Side-chain recognition between a minibinder and a bacterial GGDEF domain

The binder covers a mostly helical surface of a bacterial GGDEF domain-containing protein. One target helix presents tyrosines among aliphatic, polar and charged side chains, and the neighboring strands and loop add a cluster of acidic groups. All structures and changes in binding described here come from computation, and none has been measured experimentally.

Target sequence: EDCEHMFTYRKNIDAEKRKEALANIDEMTGCYTKKATERMIDRALMRHPDAAHAFFIFDIDNFKQANDGFGHAFGDRCIREFSSRIRKHFREHDIVGRIGGDEFVAFIPIPNAAWAEEKARELVEALNFVCSDGTAQWKLSASIGVAISPAAGSRFIEVYQNADAALYQSKKGGKRQFTITRG

Starting minibinder, 70 residues: LVDLSPEAKARLEALPETGLDELLAIVLAEMPDPGDRDWQRRRVRRQADFAGGNPADRRQVFRNFRGRFQ

Predicted complex (target, then binder):
């Protein structure tokens, strides 16, 4: 085969892949965008239907109050720090997405539910911190909902719905905590 | 967070599964805190957005929220 022809073809494919990846990244946080996250998780569930995964939803407690009280620039700083702390607890190839202003998700394979529980506990602690711009300070915390697939569903929306119900229980229980469900 | 009155629960059970807006209105009317109402409104909107135009997914969103408050 013509090696130069194939080399040029592969370079063009790689350039398209990089362009698509850049369109799928939230510039503020480096997380995957909402649509990219949905698509990637659906694909993972379809391709690995018997593999256990944990679906995490992270919601910043009382974020509207912080944003209203200190302005959007301060709120953006809080979002950047929150997302940075989430991403540090996951690996490069894990799916970590921002699906709302103050809502994040992560989706990872797990060996068992106990591992997911310990991970969630670590994340509640890591996401309990003071955000500061040198003048204003605001103590953040997170409520987390966790759904274990495939028991909690075989499609993104099904697993999301169960994780969201778990998140509601965390909020109802006083925030700054996690809840795990198998559906 | 508020537990629904028996009258509100009966109204939820009577709704068609296409009645997500009505379900939300019934639930929010029994939530005293404005922040809780806003949060629930946002949660319903986001799930509906993920369901898109798929009727089966939209009915499932309805069922999940109805179950949450029953």

In the starting model, the binder's third helix directs Arg42, Arg43 and Arg46 toward target Asp102, Glu103 and Asp164, and sets Phe50 among target Ile99, Phe156, Ile157 and Tyr160. Binder Leu1, Trp39, Arg68 and Phe69 gather around target Tyr168. Every edit is made in the binder, and each variant is compared with the parent sequence, meaning the best design up to that point.

1. Gln47→Ile is strongly disfavored by the calculation. In the binder's third helix, the glutamine lies against target Tyr160 and hydrogen-bonds to target Gln161 and Asp164. Isoleucine touches the same residues without those bonds. Its branch close to the backbone may fit this helical site poorly, although the contacts alone do not account for so large an effect.

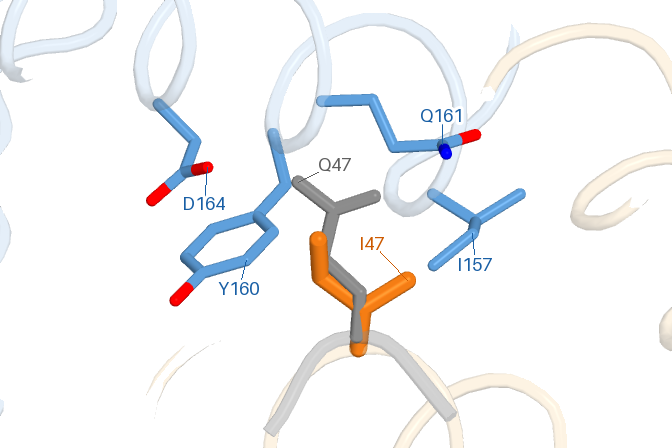
Gln47→Ile near target Ile157, Tyr160, Gln161 and Asp164, with the old side chain in gray, the new one in orange and target residues in blue. These views use one predicted model apiece and draw its polar contacts as dashes; the text counts only contacts that most of the models share.

2. Gln47→Asn is predicted to diminish binding greatly. Asparagine retains the amide but is shorter by a methylene group, so it may fail to reach target Tyr160, Gln161 and Asp164 as glutamine does. The variant cannot be placed reliably on the target, which leaves this explanation tentative.

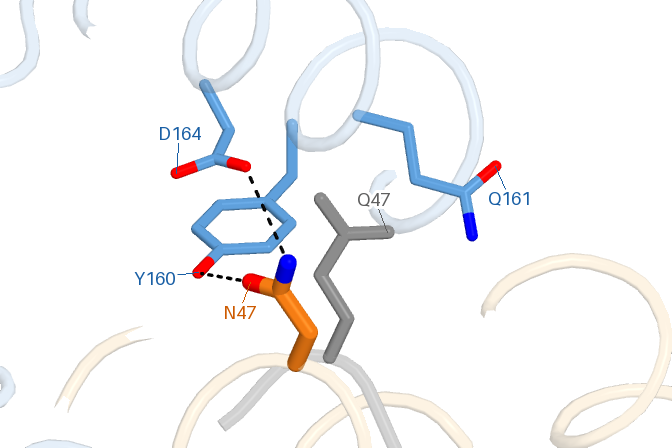
Gln47→Asn with target Tyr160, Gln161 and Asp164.

3. Phe69→Ile comes out behind in the prediction. Near the end of the binder's fourth helix, phenylalanine rests against target Tyr168, whereas isoleucine finds no lasting contact. The hydrogen bond from binder Trp39 to target Asp59 also disappears. The larger aromatic side chain probably helps seat this end of the interface.

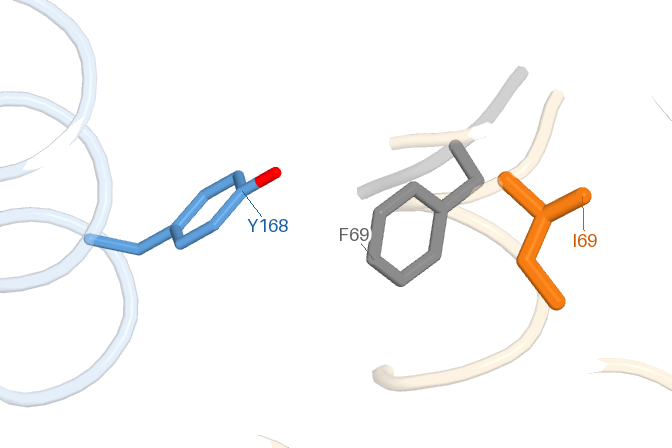
Phe69→Ile beside target Tyr168.

4. Leu1→Ile/Arg68→Gly is predicted to be highly damaging. In the parent sequence, Leu1 touches target Tyr168 and Lys172, while Arg68 forms a salt bridge with target Asp164 and lies along Ala165 and Tyr168. No dependable bound arrangement emerges for the variant. Glycine removes the arginine side chain and may loosen the fourth helix, but its effect cannot be separated from that of the terminal edit.

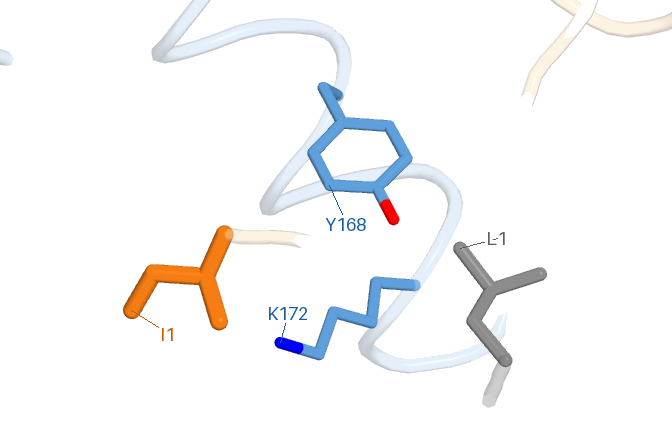
Leu1→Ile near target Tyr168 and Lys172, with the variant superimposed on the earlier design's pose.

5. Pro34→Glu is favored by the calculation and enters the parent sequence. Neither residue makes a persistent contact with the target, so the contacts offer no explanation. The position lies early in the third helix, where a change in backbone freedom or charge could act indirectly.

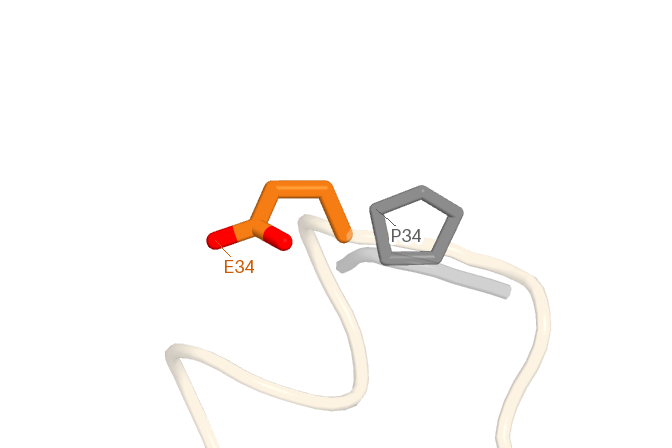
Pro34→Glu, with no target residue near enough to be drawn.

6. Gln40→Leu/Gln47→Leu/Gly67→Arg is predicted to boost binding, and all three edits are carried forward. Binder position 40 only grazes target Tyr168 before and after, and position 67 has no stable partner. Leu47 gives up the glutamine's hydrogen bonds and nestles against target Tyr160, Gln161 and Asp164, so those bonds are dispensable in this setting. Leucine branches farther from the backbone than isoleucine and may suit the helix better, although the gain cannot be assigned to one edit.

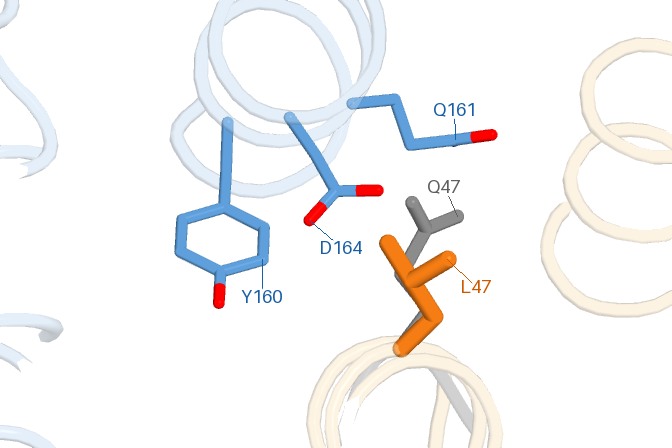
Gln47→Leu with target Tyr160, Gln161 and Asp164.

7. Asn64→Arg/Arg68→Trp is disfavored by the calculation. In the fourth helix, position 64 exchanges a hydrogen bond to target Gln161 for one to Asn162. Tryptophan at position 68 still covers target Asp164, Ala165 and Tyr168 but cannot form the salt bridge to the aspartate. Lost charge pairing is a plausible cause, though either edit may contribute.

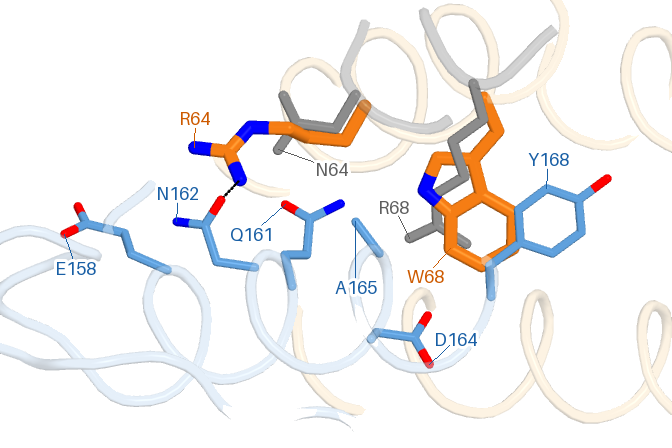
Asn64→Arg/Arg68→Trp with target Gln161, Asn162, Asp164, Ala165 and Tyr168.

8. Pro32→Glu/Pro55→Glu/Arg58→Lys comes out about level in the prediction, and the parent sequence stays as it is. Position 32 lies in a binder loop and the others in the fourth helix. None engages the target consistently before or after, which may explain why the added negative charge matters little.

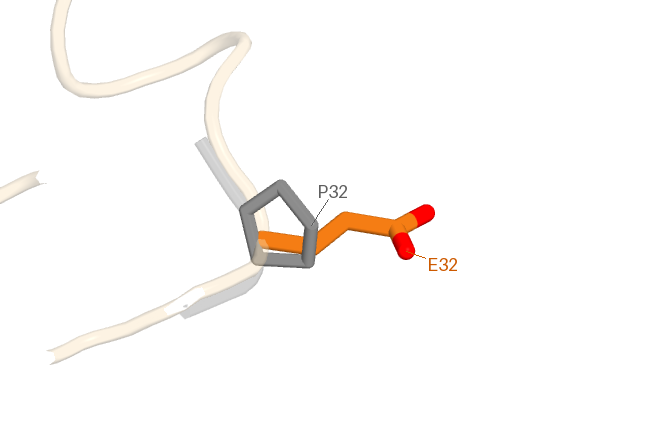
Pro32→Glu, with no target residue within drawing distance.

9. Asp36→Pro/Leu40→Arg/Arg68→Leu falls far behind in the prediction. In the parent sequence, Asp36 has no regular partner, Leu40 brushes target Tyr168, and Arg68 pairs with target Asp164. Leucine cannot preserve that pairing, and proline may disturb the third helix. These remain conjectures because the variant's placement on the target is uncertain.

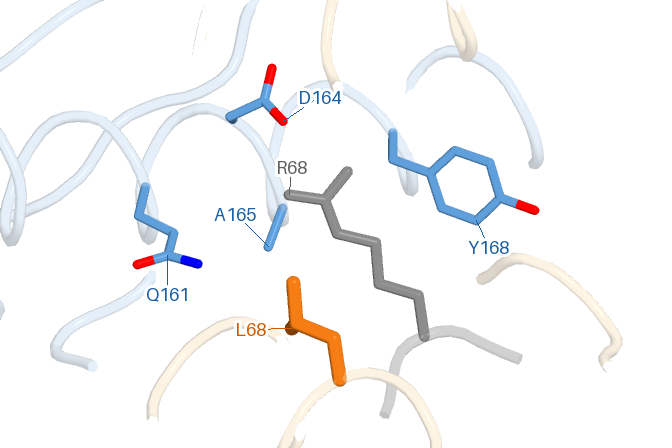
Arg68→Leu with target Gln161, Asp164, Ala165 and Tyr168.

10. With Leu47→Ala/Asn64→Tyr, binding is predicted to diminish sharply. Where leucine fills the space against target Tyr160, Gln161 and Asp164, alanine only skims the surface. The new tyrosine still hydrogen-bonds to target Gln161, through that residue's backbone. An underfilled site at binder position 47 is a reasonable inference, though the bulk added at position 64 could also be costly.

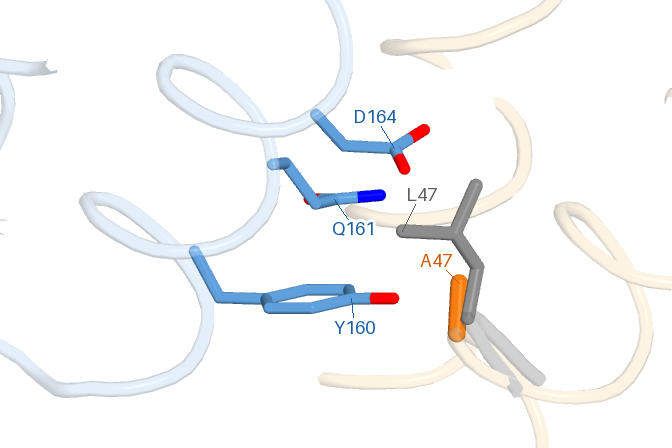
Leu47→Ala with target Tyr160, Gln161 and Asp164.

11. Arg45→Ala/Phe65→Leu is predicted to be advantageous, and the variant becomes the parent sequence. These positions, in the third and fourth helices, make no sustained target contact in either form. A backbone hydrogen bond appears elsewhere, from binder Val2 to target Tyr168. The edits may adjust how the binder settles, but neither is tested alone.

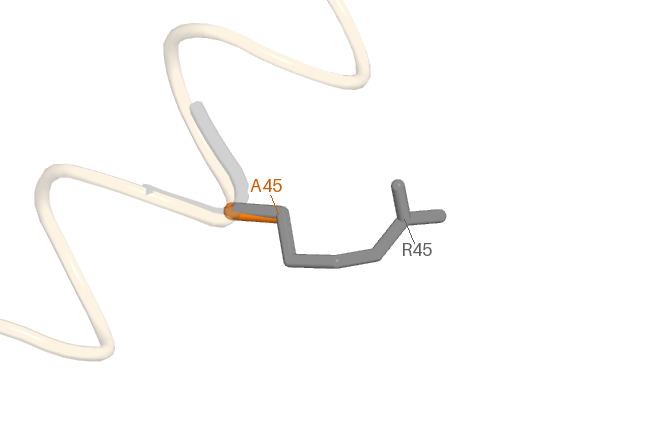
Arg45→Ala, with no target residue close enough to appear.

12. Arg43→Met/Arg68→Ile is heavily disfavored by the calculation. Binder Arg43 forms salt bridges with target Asp59, Glu103 and Asp164 and a hydrogen bond with Tyr160, whereas methionine merely touches Asp164. Binder Ile68 stays against target Ala165 and Tyr168 but loses the link to Asp164. The acidic cluster is probably left short of positive partners, and a new salt bridge from binder Asp36 to target Lys175 does not compensate.

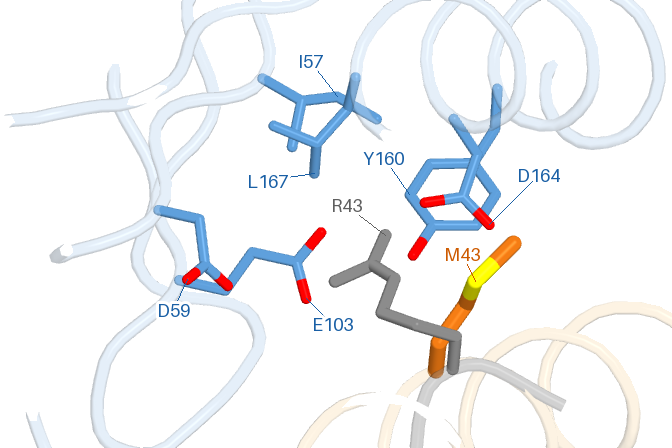
Arg43→Met with target Ile57, Asp59, Glu103, Tyr160, Asp164 and Leu167.

13. Arg46→Gly/Ala51→Leu is predicted to be very damaging. Binder Arg46 stretches along target Ile99 and Tyr160 and pairs with Glu103, while glycine has only a faint contact with target Lys34. Binder Leu51 meets target Ile157 more fully than alanine does. The lost arginine contacts, together with glycine's flexibility within a helix, could outweigh that addition, but the edits are not separated.

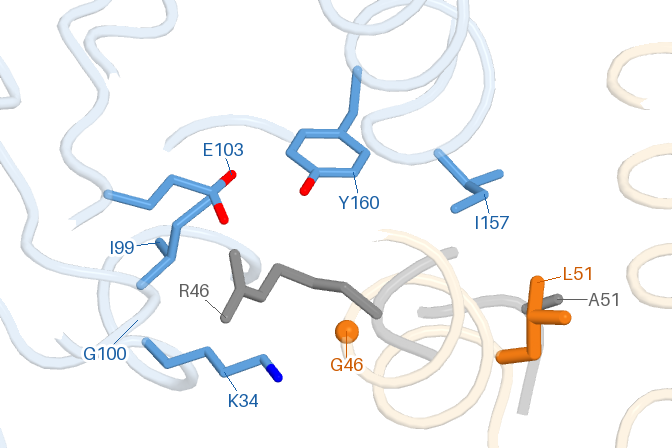
Arg46→Gly/Ala51→Leu with target Lys34, Ile99, Glu103, Ile157 and Tyr160.

14. Val61→Arg comes out behind in the prediction. Valine in the fourth helix sits against target Gln161, which the longer arginine scarcely contacts. A compact nonpolar group seems to suit this spot better than a flexible, charged one that finds no partner.

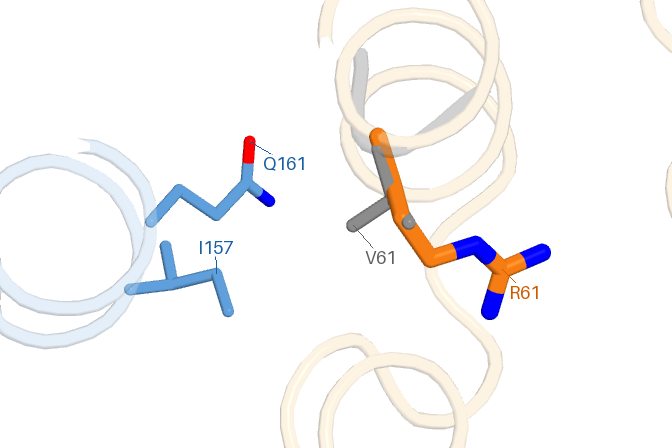
Val61→Arg beside target Ile157 and Gln161.

15. For Val2→Phe/Ala51→Asn/Val61→Ile, the calculation is strongly unfavorable. Binder positions 1 and 2 lose their backbone hydrogen bonds to target Tyr168. Binder Asn51 only brushes target Arg155 and Ile157, and binder Ile61 makes less contact with target Gln161 than valine does. Each new side chain is larger without engaging firmly, which suggests a poorer fit but singles out no edit.

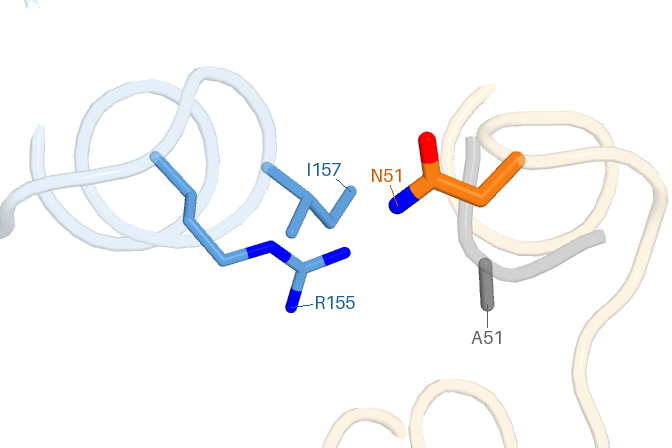
Ala51→Asn near target Arg155 and Ile157, with the old binder superimposed on the new pose.

16. Leu47→Glu/Phe50→Val is predicted to diminish binding severely. Glutamate brings a negative charge close to target Asp164, where repulsion is likely. Valine keeps contact with target Phe156 and Tyr160 and adds Ile157, but no longer reaches target Lys34, Glu38 or Ile99. Both the charge conflict and the smaller hydrophobic group may contribute.

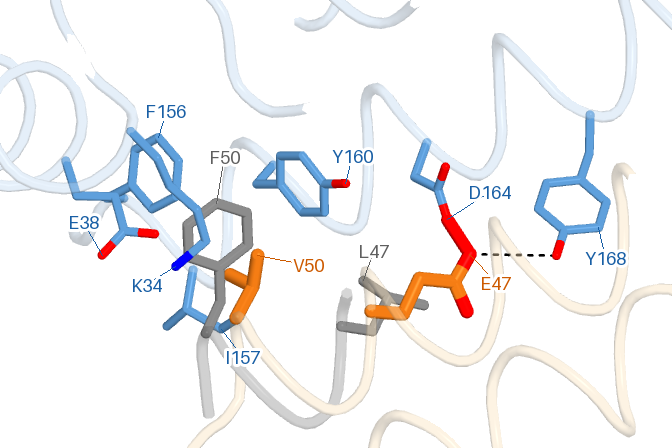
Leu47→Glu/Phe50→Val with target Lys34, Glu38, Phe156, Ile157, Tyr160 and Asp164.

17. Phe50→Leu is predicted to be tolerated, with no clear gain, and is not carried forward. Leucine retains contact with target Glu38, Phe156 and Tyr160, giving up target Lys34 and Ile99 while picking up Ile157. The site appears to accept a sizable nonpolar side chain without requiring an aromatic ring.

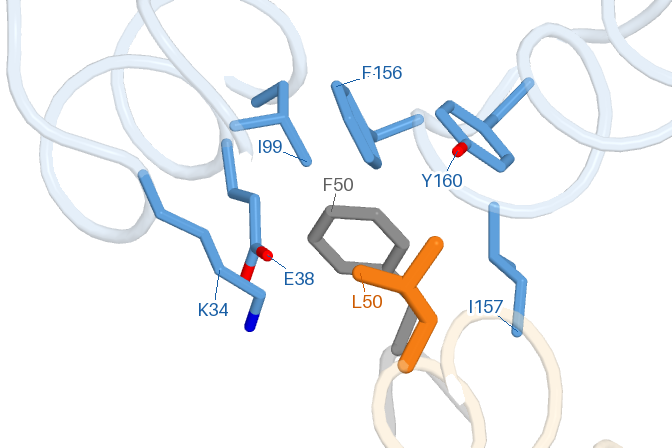
Phe50→Leu with target Lys34, Glu38, Ile99, Phe156, Ile157 and Tyr160.

18. Leu1→Met leaves the prediction essentially unchanged, so the parent sequence keeps leucine. Methionine still lies against target Tyr168 and touches Lys172 in place of Lys171, while the backbone hydrogen bonds from binder positions 1 and 2 disappear. The terminus seems adaptable, and those bonds alone are unlikely to explain the outcomes of variants 11 and 15.

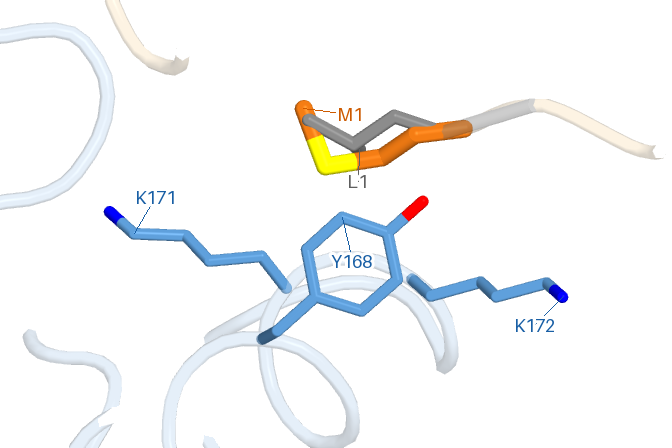
Leu1→Met with target Tyr168, Lys171 and Lys172.

The best design overall is variant 11, which comes out far ahead of the starting design in the prediction and has a confidently modelled interface. It carries Pro34→Glu/Gln40→Leu/Arg45→Ala/Gln47→Leu/Phe65→Leu/Gly67→Arg.

Final sequence: LVDLSPEAKARLEALPETGLDELLAIVLAEMPDEGDRDWLRRRVARLADFAGGNPADRRQVFRNLRRRFQ

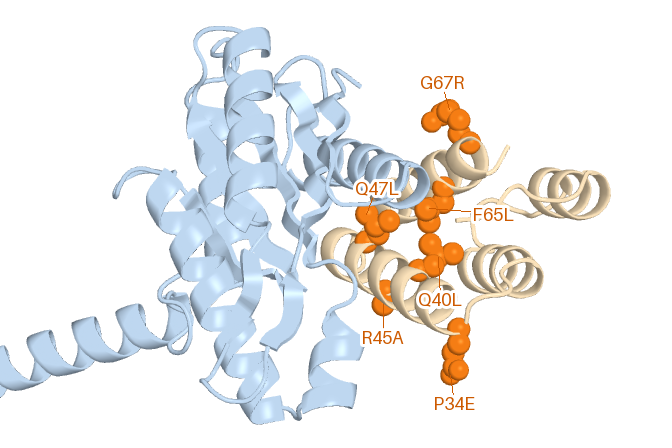
The whole final complex, with the target in pale blue, the binder in pale orange and side chains that differ from the start as orange spheres.

The predictions favor a binder that meets this target's acidic groups with arginines at positions 43, 46 and 68. Every variant that replaces one of them falls behind, though always in the company of other edits. Binder Trp39, which spans target Asp59 and Tyr168, also supports the modelled interface, as do the salt bridges from binder Arg42, Asp49 and Asp57 to target Asp102, Lys34 and Arg155, respectively. These supporting positions remain untested.

Beside the charged network, the predictions favor nonpolar side chains of suitable shape: leucine at binder position 47 against target Tyr160 and Gln161, phenylalanine or leucine at 50 against target Phe156, valine at 61, and phenylalanine at 69 against target Tyr168. Leucine or methionine serves at position 1. They disfavor isoleucine or asparagine at 47, arginine at 61 and isoleucine at 69, along with combinations that put alanine or glutamate at 47 or glycine in the contacting helices. Positions without direct contact also deserve attention, since Glu34 and the Ala45 and Leu65 pair in the binder each improve predicted binding.